Side-chain changes in a minibinder against an SH3b domain-containing protein

Our target is an SH3b domain-containing protein from Pseudomonadota.

Its sequence, which may cover just one domain, is: MKHGFLRLILACSAASASFAAPALEYKSLADNAILYDAGSTKAQPQFILLKGTPVEVIVTVDKWLKVREQGGGMGWVERGSISDSQQVIVSAATADVRQRAEESAPLVFQGSKGLLLEVLEKPVGAWLKVRHRDGQSGYVSLKSVWGI

We start from this 66-residue minibinder: MKVRLRDFVEQTAARGSEYPGEEMTEEVAAPLKPIIRKVLIENGFAPAEPIFQVLLNEVAKYFEAQ

The predicted pose of the binder on its target:
Amino acid sequence: MKHGFLRLILACSAASASFAAPALEYKSLADNAILYDAGSTKAQPQFILLKGTPVEVIVTVDKWLKVREQGGGMGWVERGSISDSQQVIVSAATADVRQRAEESAPLVFQGSKGLLLEVLEKPVGAWLKVRHRDGQSGYVSLKSVWGI
Amino acid sequence: MKVRLRDFVEQTAARGSEYPGEEMTEEVAAPLKPIIRKVLIENGFAPAEPIFQVLLNEVAKYFEAQ
Repeated sequence: MKHGFLRLILACSAASASFAAPALEYKSLADNAILYDAGSTKAQPQFILLKGTPVEVIVTVDKWLKVREQGGGMGWVERGSISDSQQVIVSAATADVRQRAEESAPLVFQGSKGLLLEVLEKPVGAWLKVRHRDGQSGYVSLKSVWGI
Repeated sequence: MKVRLRDFVEQTAARGSEYPGEEMTEEVAAPLKPIIRKVLIENGFAPAEPIFQVLLNEVAKYFEAQ
């Protein structure tokens, strides 16, 4: 079950009971990490995931996490690669970060696709409070980001 | 924010092609280390990247397969 469409019960329709999805957890990388093709240090290292990259955790086996990255690719990272802090990545071409959690609020800044933003608070409705590495903070629409 | 490890291996191998086919020993590895650091810096990574040892091992495999 993917966050963008089926985290929700179809609360506005009678046909929603079959949408119970497993709760998948998003994490972010504490530093640059190797993405392996299996959960073993003897496995083939394939990619470097950059520091802060959000991933969706699919399976946990001992010291290994099977993860899905934004593009849908899967692989394995070591558990020690995971940060306590959470980040999201701008998935829209442009993400507006606003002073308040509403569309009419003044813009603080805009982020381009691929920008990492630190999550400051749990989402409230359709809005997420975030902070840019330069210290600016504000509210971004959940539709414009991936990783929470 | 995913970068192919193979790209780093190939960049390193292009600079260290003097060692094709040799089994990776400490003597063979020593000249490769500064090359790998340079490749990492050129791609925006810190010279003491935690991935350094993994990359060195993959370069060794590349040369042994030639």

All the structures and effects on binding here come from computer prediction, and none from an experiment.

We begin with p.Leu5Val, in the binder's first helix, and predicted affinity increases greatly. Leucine lies against target Pro45, Gln46 and Ile48. Valine keeps the first two, along with a backbone hydrogen bond to Gln46, and trades Ile48 for Phe47. Elsewhere, target Asn32 switches its hydrogen bond from binder Glu49 to the backbone of binder Ala46. The shorter, branched side chain may let the two proteins settle together more comfortably. This variant becomes the parent, the design we build on and compare against.

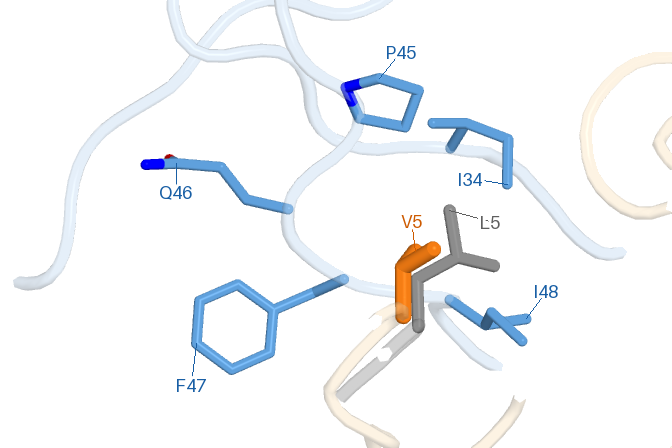
Here is p.Leu5Val, with the old side chain gray, the new one orange, and target Ile34, Pro45, Gln46, Phe47 and Ile48 blue. Throughout, dashed lines are the polar contacts of just the one model drawn; the discussion ignores those that don't recur across predictions.

Next comes p.Phe45Ala/p.Glu58Ser, which is computed to be strongly unfavorable. Binder Phe45 reaches from a loop to cover target Asn32, Ile48 and Leu50, whereas alanine only grazes Asn32 and Leu50. In the binder's third helix, serine gives up most of the glutamate's contact with target Pro45. Both mutations remove packing, so either could be responsible. We keep the parent.

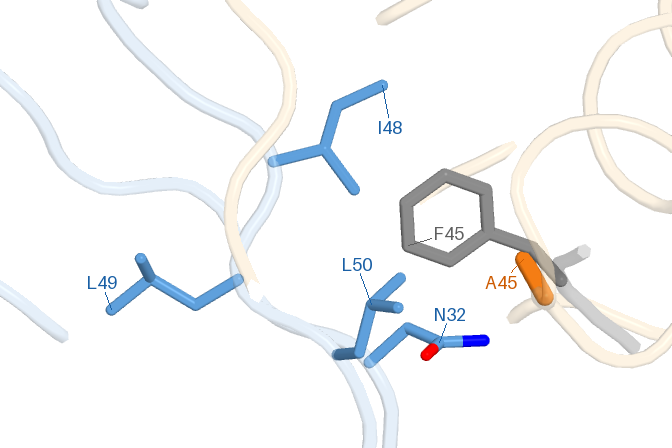
The p.Phe45Ala mutation beside target Asn32, Ile48, Leu49 and Leu50.

With p.Gly44Ile, predicted affinity is far lower. This loop glycine only brushes target Leu50, and the variant cannot be placed reliably on the target, so we have no new contacts to read. Glycine allows backbone angles that isoleucine resists, and the loop may depend on that freedom.

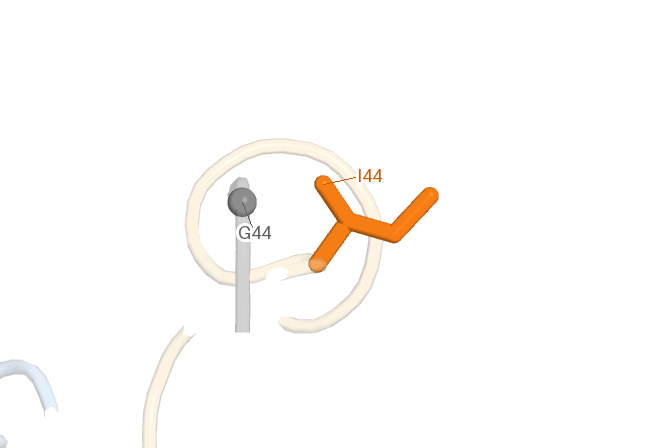
The p.Gly44Ile variant laid onto the parent's pose, with no target residue near enough to draw.

Now take p.Phe8Leu/p.Phe45Val. Predicted affinity increases. In the first helix, Leu8 has much less contact with target Ile48 than the phenylalanine had, while binder Val45 holds on to Ile48 and lets go of Asn32 and Leu50. Binder Ile51 now reaches target Ile48, and binder Glu58 hydrogen-bonds to target Gln44, although the bond from binder Ala46 is lost. Perhaps shedding bulk lets the third helix seat better. We carry both mutations forward without knowing which matters more.

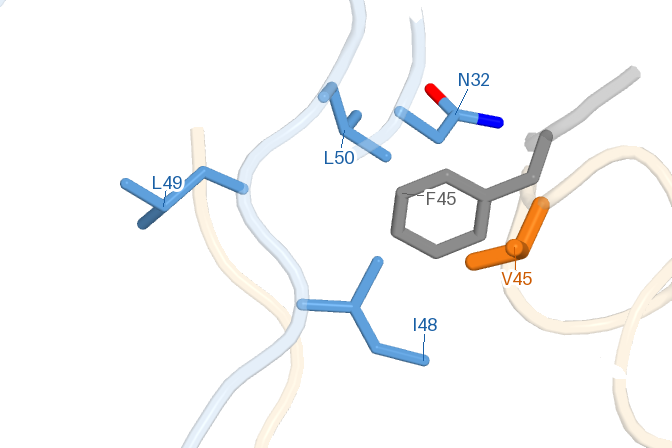
The p.Phe45Val mutation with target Asn32, Ile48, Leu49 and Leu50.

On this new parent, p.Val3Phe/p.Leu8Val/p.Lys61Thr makes predicted affinity decrease sharply. In the binder's short strand, Phe3 retains the backbone hydrogen bond to target Ile48 and adds contact with Leu50. Position 8 still just skims Ile48, and Thr61 loses the lysine's light touch on target Gln44. Meanwhile, binder Val45 shifts from target Ile48 to Leu50, which may signal a poorer overall fit.

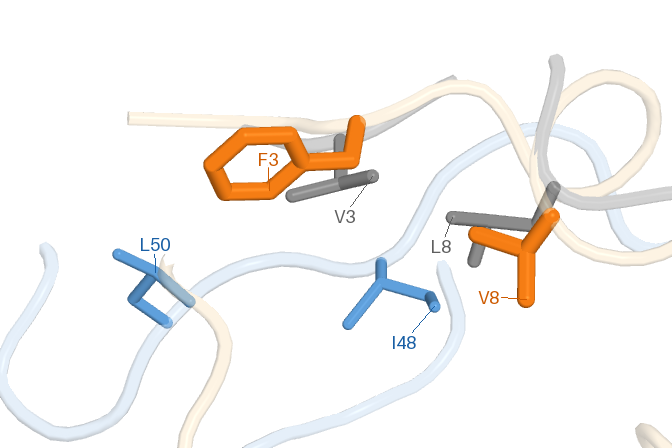
Both p.Val3Phe and p.Leu8Val, near target Ile48 and Leu50.

What about p.Val3Ile alone? Predicted affinity is about the same. Either residue makes the backbone hydrogen bond to target Ile48, and both are beta-branched and suit a strand, so the extra carbon seems to matter little. Valine stays.

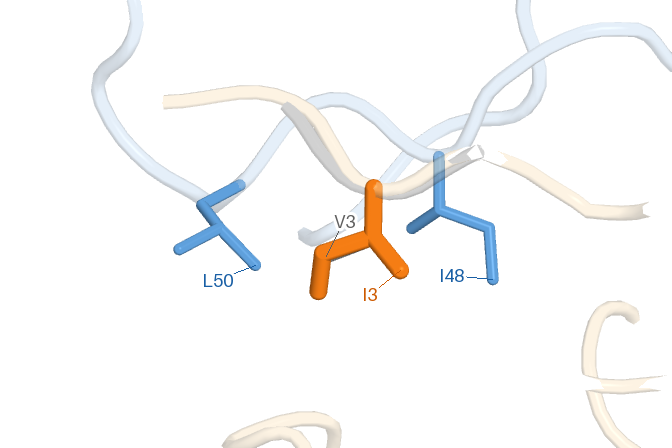
A view of p.Val3Ile with target Ile48 and Leu50.

At the binder's amino terminus, p.Met1Asn leaves predicted affinity essentially unchanged. The backbone hydrogen bond to target Leu50 survives, while the packing moves from Leu50 to Ile89. That suggests a hydrophobic side chain is optional here. The parent remains as it is.

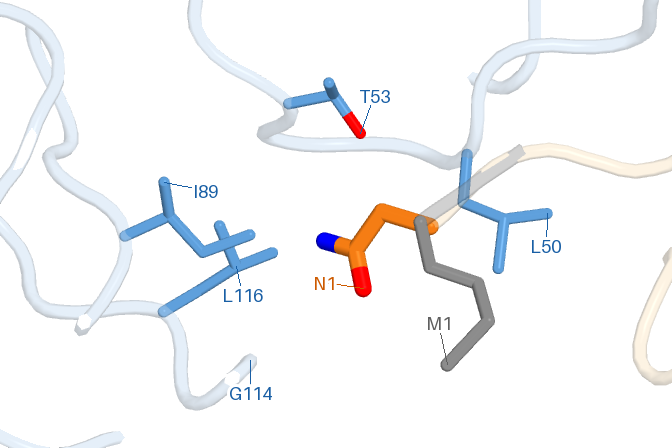
The p.Met1Asn mutation among target Leu50, Thr53, Ile89, Gly114 and Leu116.

The following step, p.Met1Leu/p.Val5Trp/p.Gly44Ile, is computed to be highly unfavorable. No dependable complex emerges. We have seen Ile44 do this by itself, and tryptophan may also be too large for the spot where binder Val5 meets target Pro45, Gln46 and Phe47. We learn nothing separate about Leu1.

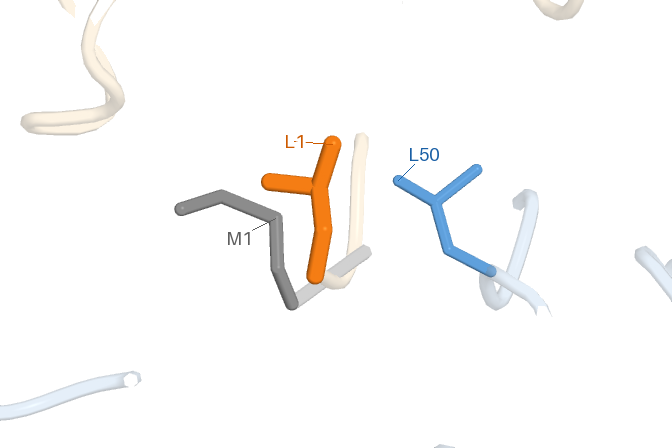
A close view of p.Met1Leu and target Leu50.

For p.Val5Thr/p.Val54Tyr, predicted affinity is much lower. The binder's placement is uncertain, so we reason from the parent. Threonine has valine's shape but would bring a hydroxyl near target Pro45 and Phe47. Tyrosine would put a large ring where Val54, in the binder's third helix, rests against target Ile34 and Pro45. Polarity, crowding or both could explain the result.

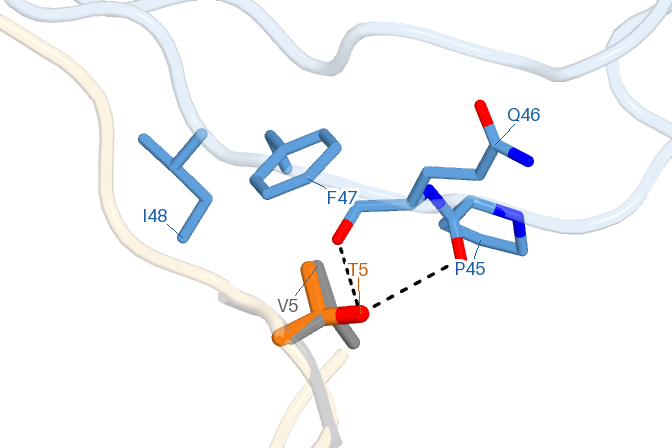
The p.Val5Thr mutation alongside target Pro45, Gln46, Phe47 and Ile48.

We turn to p.Met1Asn/p.Arg4Phe/p.Pro20Glu, where predicted affinity is higher. Asn1 keeps the backbone hydrogen bond to target Leu50 and nestles against Thr53 as well as Leu50. Phe4 only skims target Gln46 and Phe47, whereas the arginine leaned on Phe47, and position 20 has no lasting target contact before or after. Binder Lys61 also gains a hydrogen bond to target Gln44. Since Asn1 alone is neutral, the gain probably involves the other mutations or the combination. All three go into the new parent.

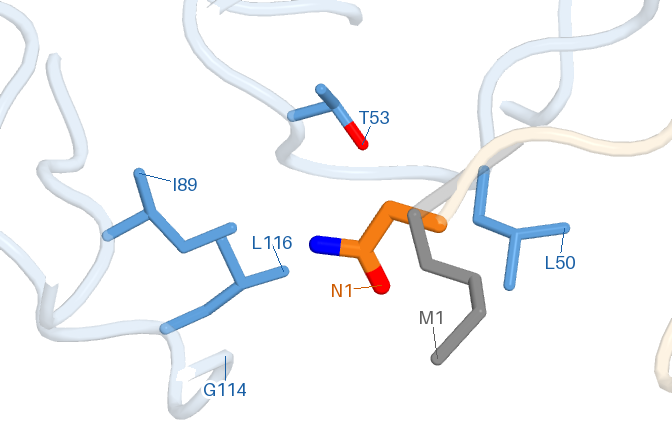
Here p.Met1Asn appears with target Leu50, Thr53, Ile89, Gly114 and Leu116.

After p.Glu22Gln, predicted affinity holds roughly level. Neither side chain at this binder loop position engages the target consistently, which probably explains why removing the charge does so little. We stay with glutamate.

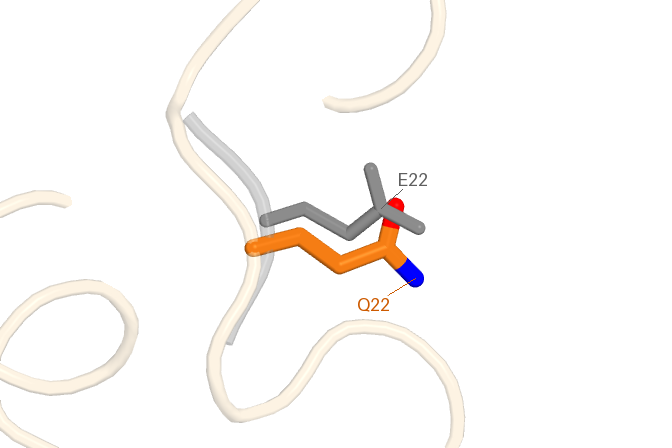
The p.Glu22Gln mutation, with no target residue within drawing range.

Then we have p.Ala46Met, computed to be about neutral. Alanine makes glancing contact with target Asn32, and methionine does no more, so the longer side chain apparently finds nothing extra to hold. It is not carried forward.

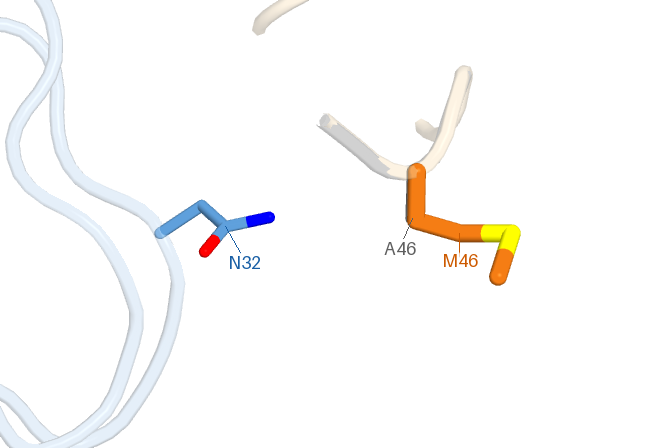
A view of p.Ala46Met next to target Asn32.

With p.Asn1Asp/p.Gly44Tyr/p.Val45Leu, predicted affinity decreases. Asp1 loses the backbone hydrogen bond to target Leu50 and keeps only faint contacts nearby. Tyr44, like glycine, hardly reaches Leu50, while Leu45 adds target Asn32 to its contact with Ile48. The loosened terminus is a plausible cause, since a charge is costly to bring against a hydrophobic surface, but the loop mutations may contribute.

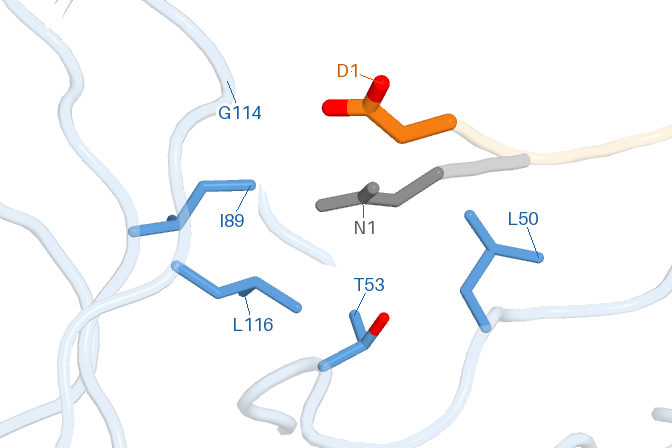
The p.Asn1Asp mutation with target Leu50, Thr53, Ile89, Gly114 and Leu116.

Consider p.Leu8Phe/p.Val45Ile/p.Lys61Glu. This combination is computed to be very unfavorable. Phe8 regains its contact with target Ile48, but Ile45 comes away from that residue and merely brushes target Asn32. Glu61 reverses the lysine's charge and loses the hydrogen bond to target Gln44. Those losses may outweigh the restored packing, or the returning ring may itself disturb the fit.

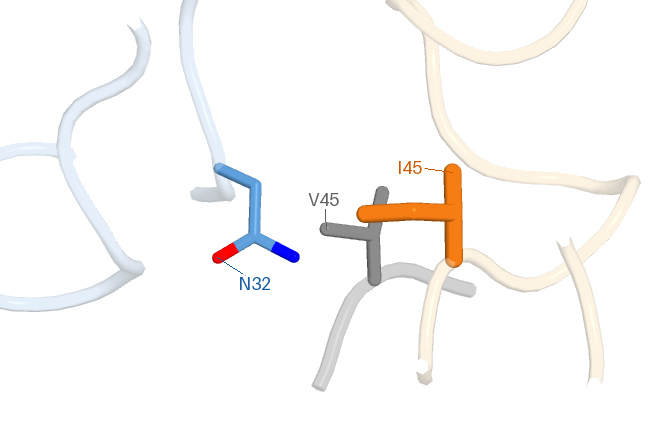
The p.Val45Ile mutation near target Asn32, with the old binder laid onto the new pose.

Our next step is p.Phe4Met/p.Leu8Lys, and predicted affinity decreases steeply. There is no trustworthy arrangement of the complex to inspect. In the parent, both positions touch the target only lightly, so lost contacts explain little. One possibility is that lysine brings a charge into hydrophobic surroundings near target Ile48.

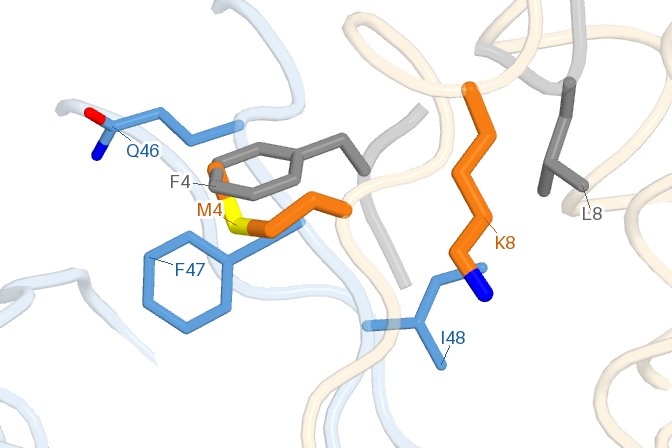
Both p.Phe4Met and p.Leu8Lys, with target Gln46, Phe47 and Ile48.

In the third helix, p.Ile51Trp gives a far lower predicted affinity. The parent's isoleucine fits against target Asn32, Ile34 and Ile48, and with tryptophan the binding geometry becomes uncertain. The likely reading is that this largely hydrophobic site has no room for a double ring.

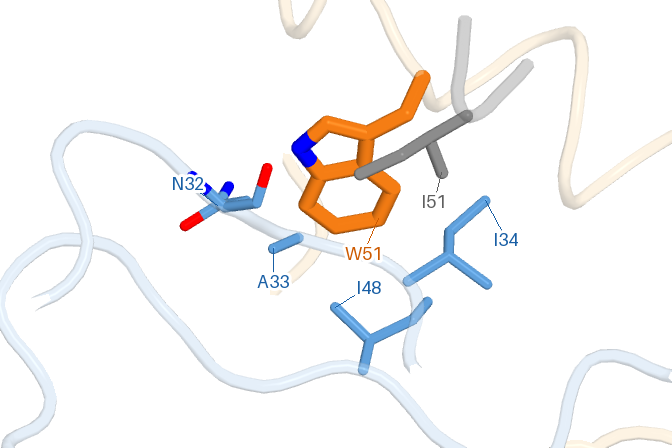
The p.Ile51Trp mutation beside target Asn32, Ala33, Ile34 and Ile48.

Back near the amino terminus, p.Asn1Asp/p.Val5Ala/p.Arg6Ala is computed to be strongly unfavorable. Once again, Asp1 lacks the backbone hydrogen bond to target Leu50. Ala5 keeps its backbone bond to target Gln46, but of valine's packing partners it retains only Pro45. Position 6 stays in marginal contact with Gln46, and binder Lys2 slips off target Leu49. Together, the mutations seem to loosen this stretch at both ends.

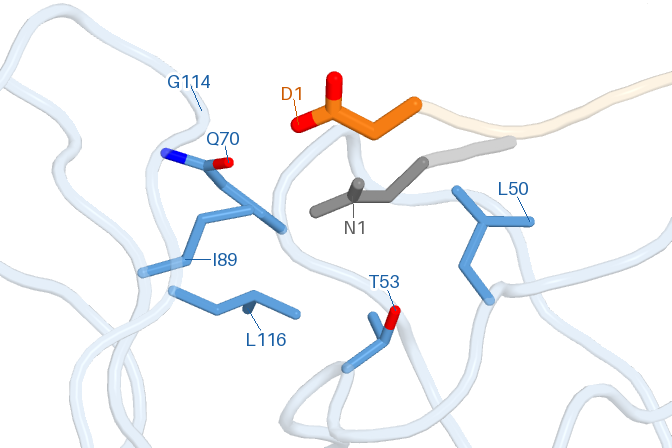
Here p.Asn1Asp is drawn with target residues including Leu50, Thr53, Gln70 and Ile89.

What happens with p.Val45Trp? Predicted affinity is much lower. Valine rests on target Ile48 alone, while tryptophan spreads across Asn32, Ile48, Leu49 and Leu50. The wider contact does not explain the drop, though accommodating the ring may strain the loop or shift the binder.

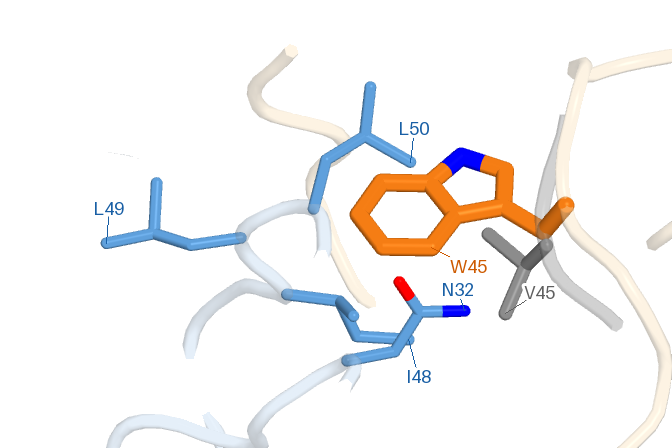
The p.Val45Trp mutation with target Asn32, Ile48, Leu49 and Leu50.

In the binder's strand we have p.Lys2Val, and predicted affinity decreases greatly. Lysine lies along target Phe47 and Leu49 and forms a salt bridge with target Glu69. Valine has neither that reach nor that charge, which is probably why the variant finds no convincing position on the target. The parent keeps its lysine.

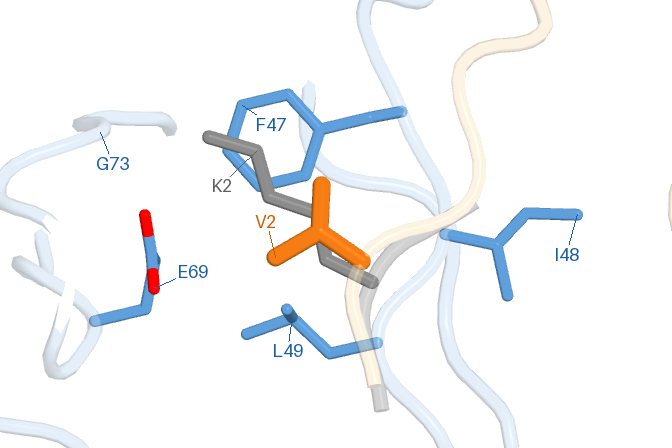
The p.Lys2Val mutation among target Phe47, Ile48, Leu49, Glu69 and Gly73.

The best design overall therefore carries p.Met1Asn/p.Arg4Phe/p.Leu5Val/p.Phe8Leu/p.Pro20Glu/p.Phe45Val. Its predicted affinity is far higher than that of the starting design, and its interface is modelled with confidence.

Its sequence is: NKVFVRDLVEQTAARGSEYEGEEMTEEVAAPLKPIIRKVLIENGVAPAEPIFQVLLNEVAKYFEAQ

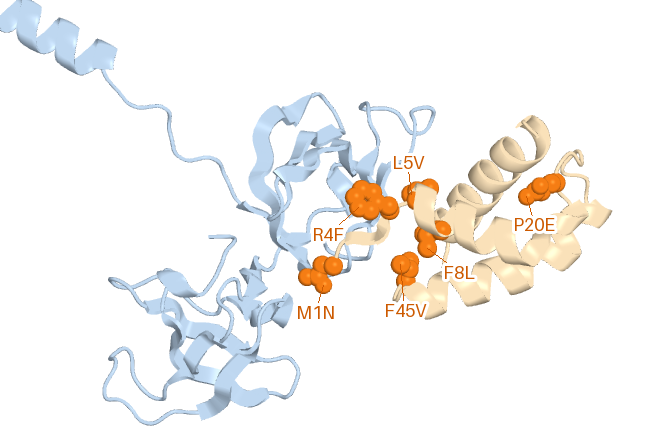
The whole final complex, with the target pale blue, the binder pale orange, and side chains that differ from the start as orange spheres.

So what does this target want? The predictions favor a binder whose first residues run along the target's strand, with backbone hydrogen bonds from binder positions 1, 3 and 5 to target Leu50, Ile48 and Gln46. Position 1 accepts asparagine or methionine, and position 3 valine or isoleucine. At position 2 they favor lysine, which reaches target Glu69, and at position 5 valine does far better than leucine.

Around target Ile34, Pro45 and Ile48, the predictions favor compact hydrophobic side chains, namely binder Val45, Ile51 and Val54, with Leu8 close by. Binder Glu58 and Lys61 supply polar partners for target Gln44. The evidence for positions 8, 54, 58 and 61 comes only from combined mutations, so we should hold it more loosely.

The clearest things to avoid are tryptophan at binder position 45 or 51, isoleucine in place of Gly44, and valine in place of Lys2. Aspartate at position 1 and lysine at position 8 are also suspect, though neither is tested alone. On this surface, the predictions favor well-paired backbones and modest side chains that fit over added bulk.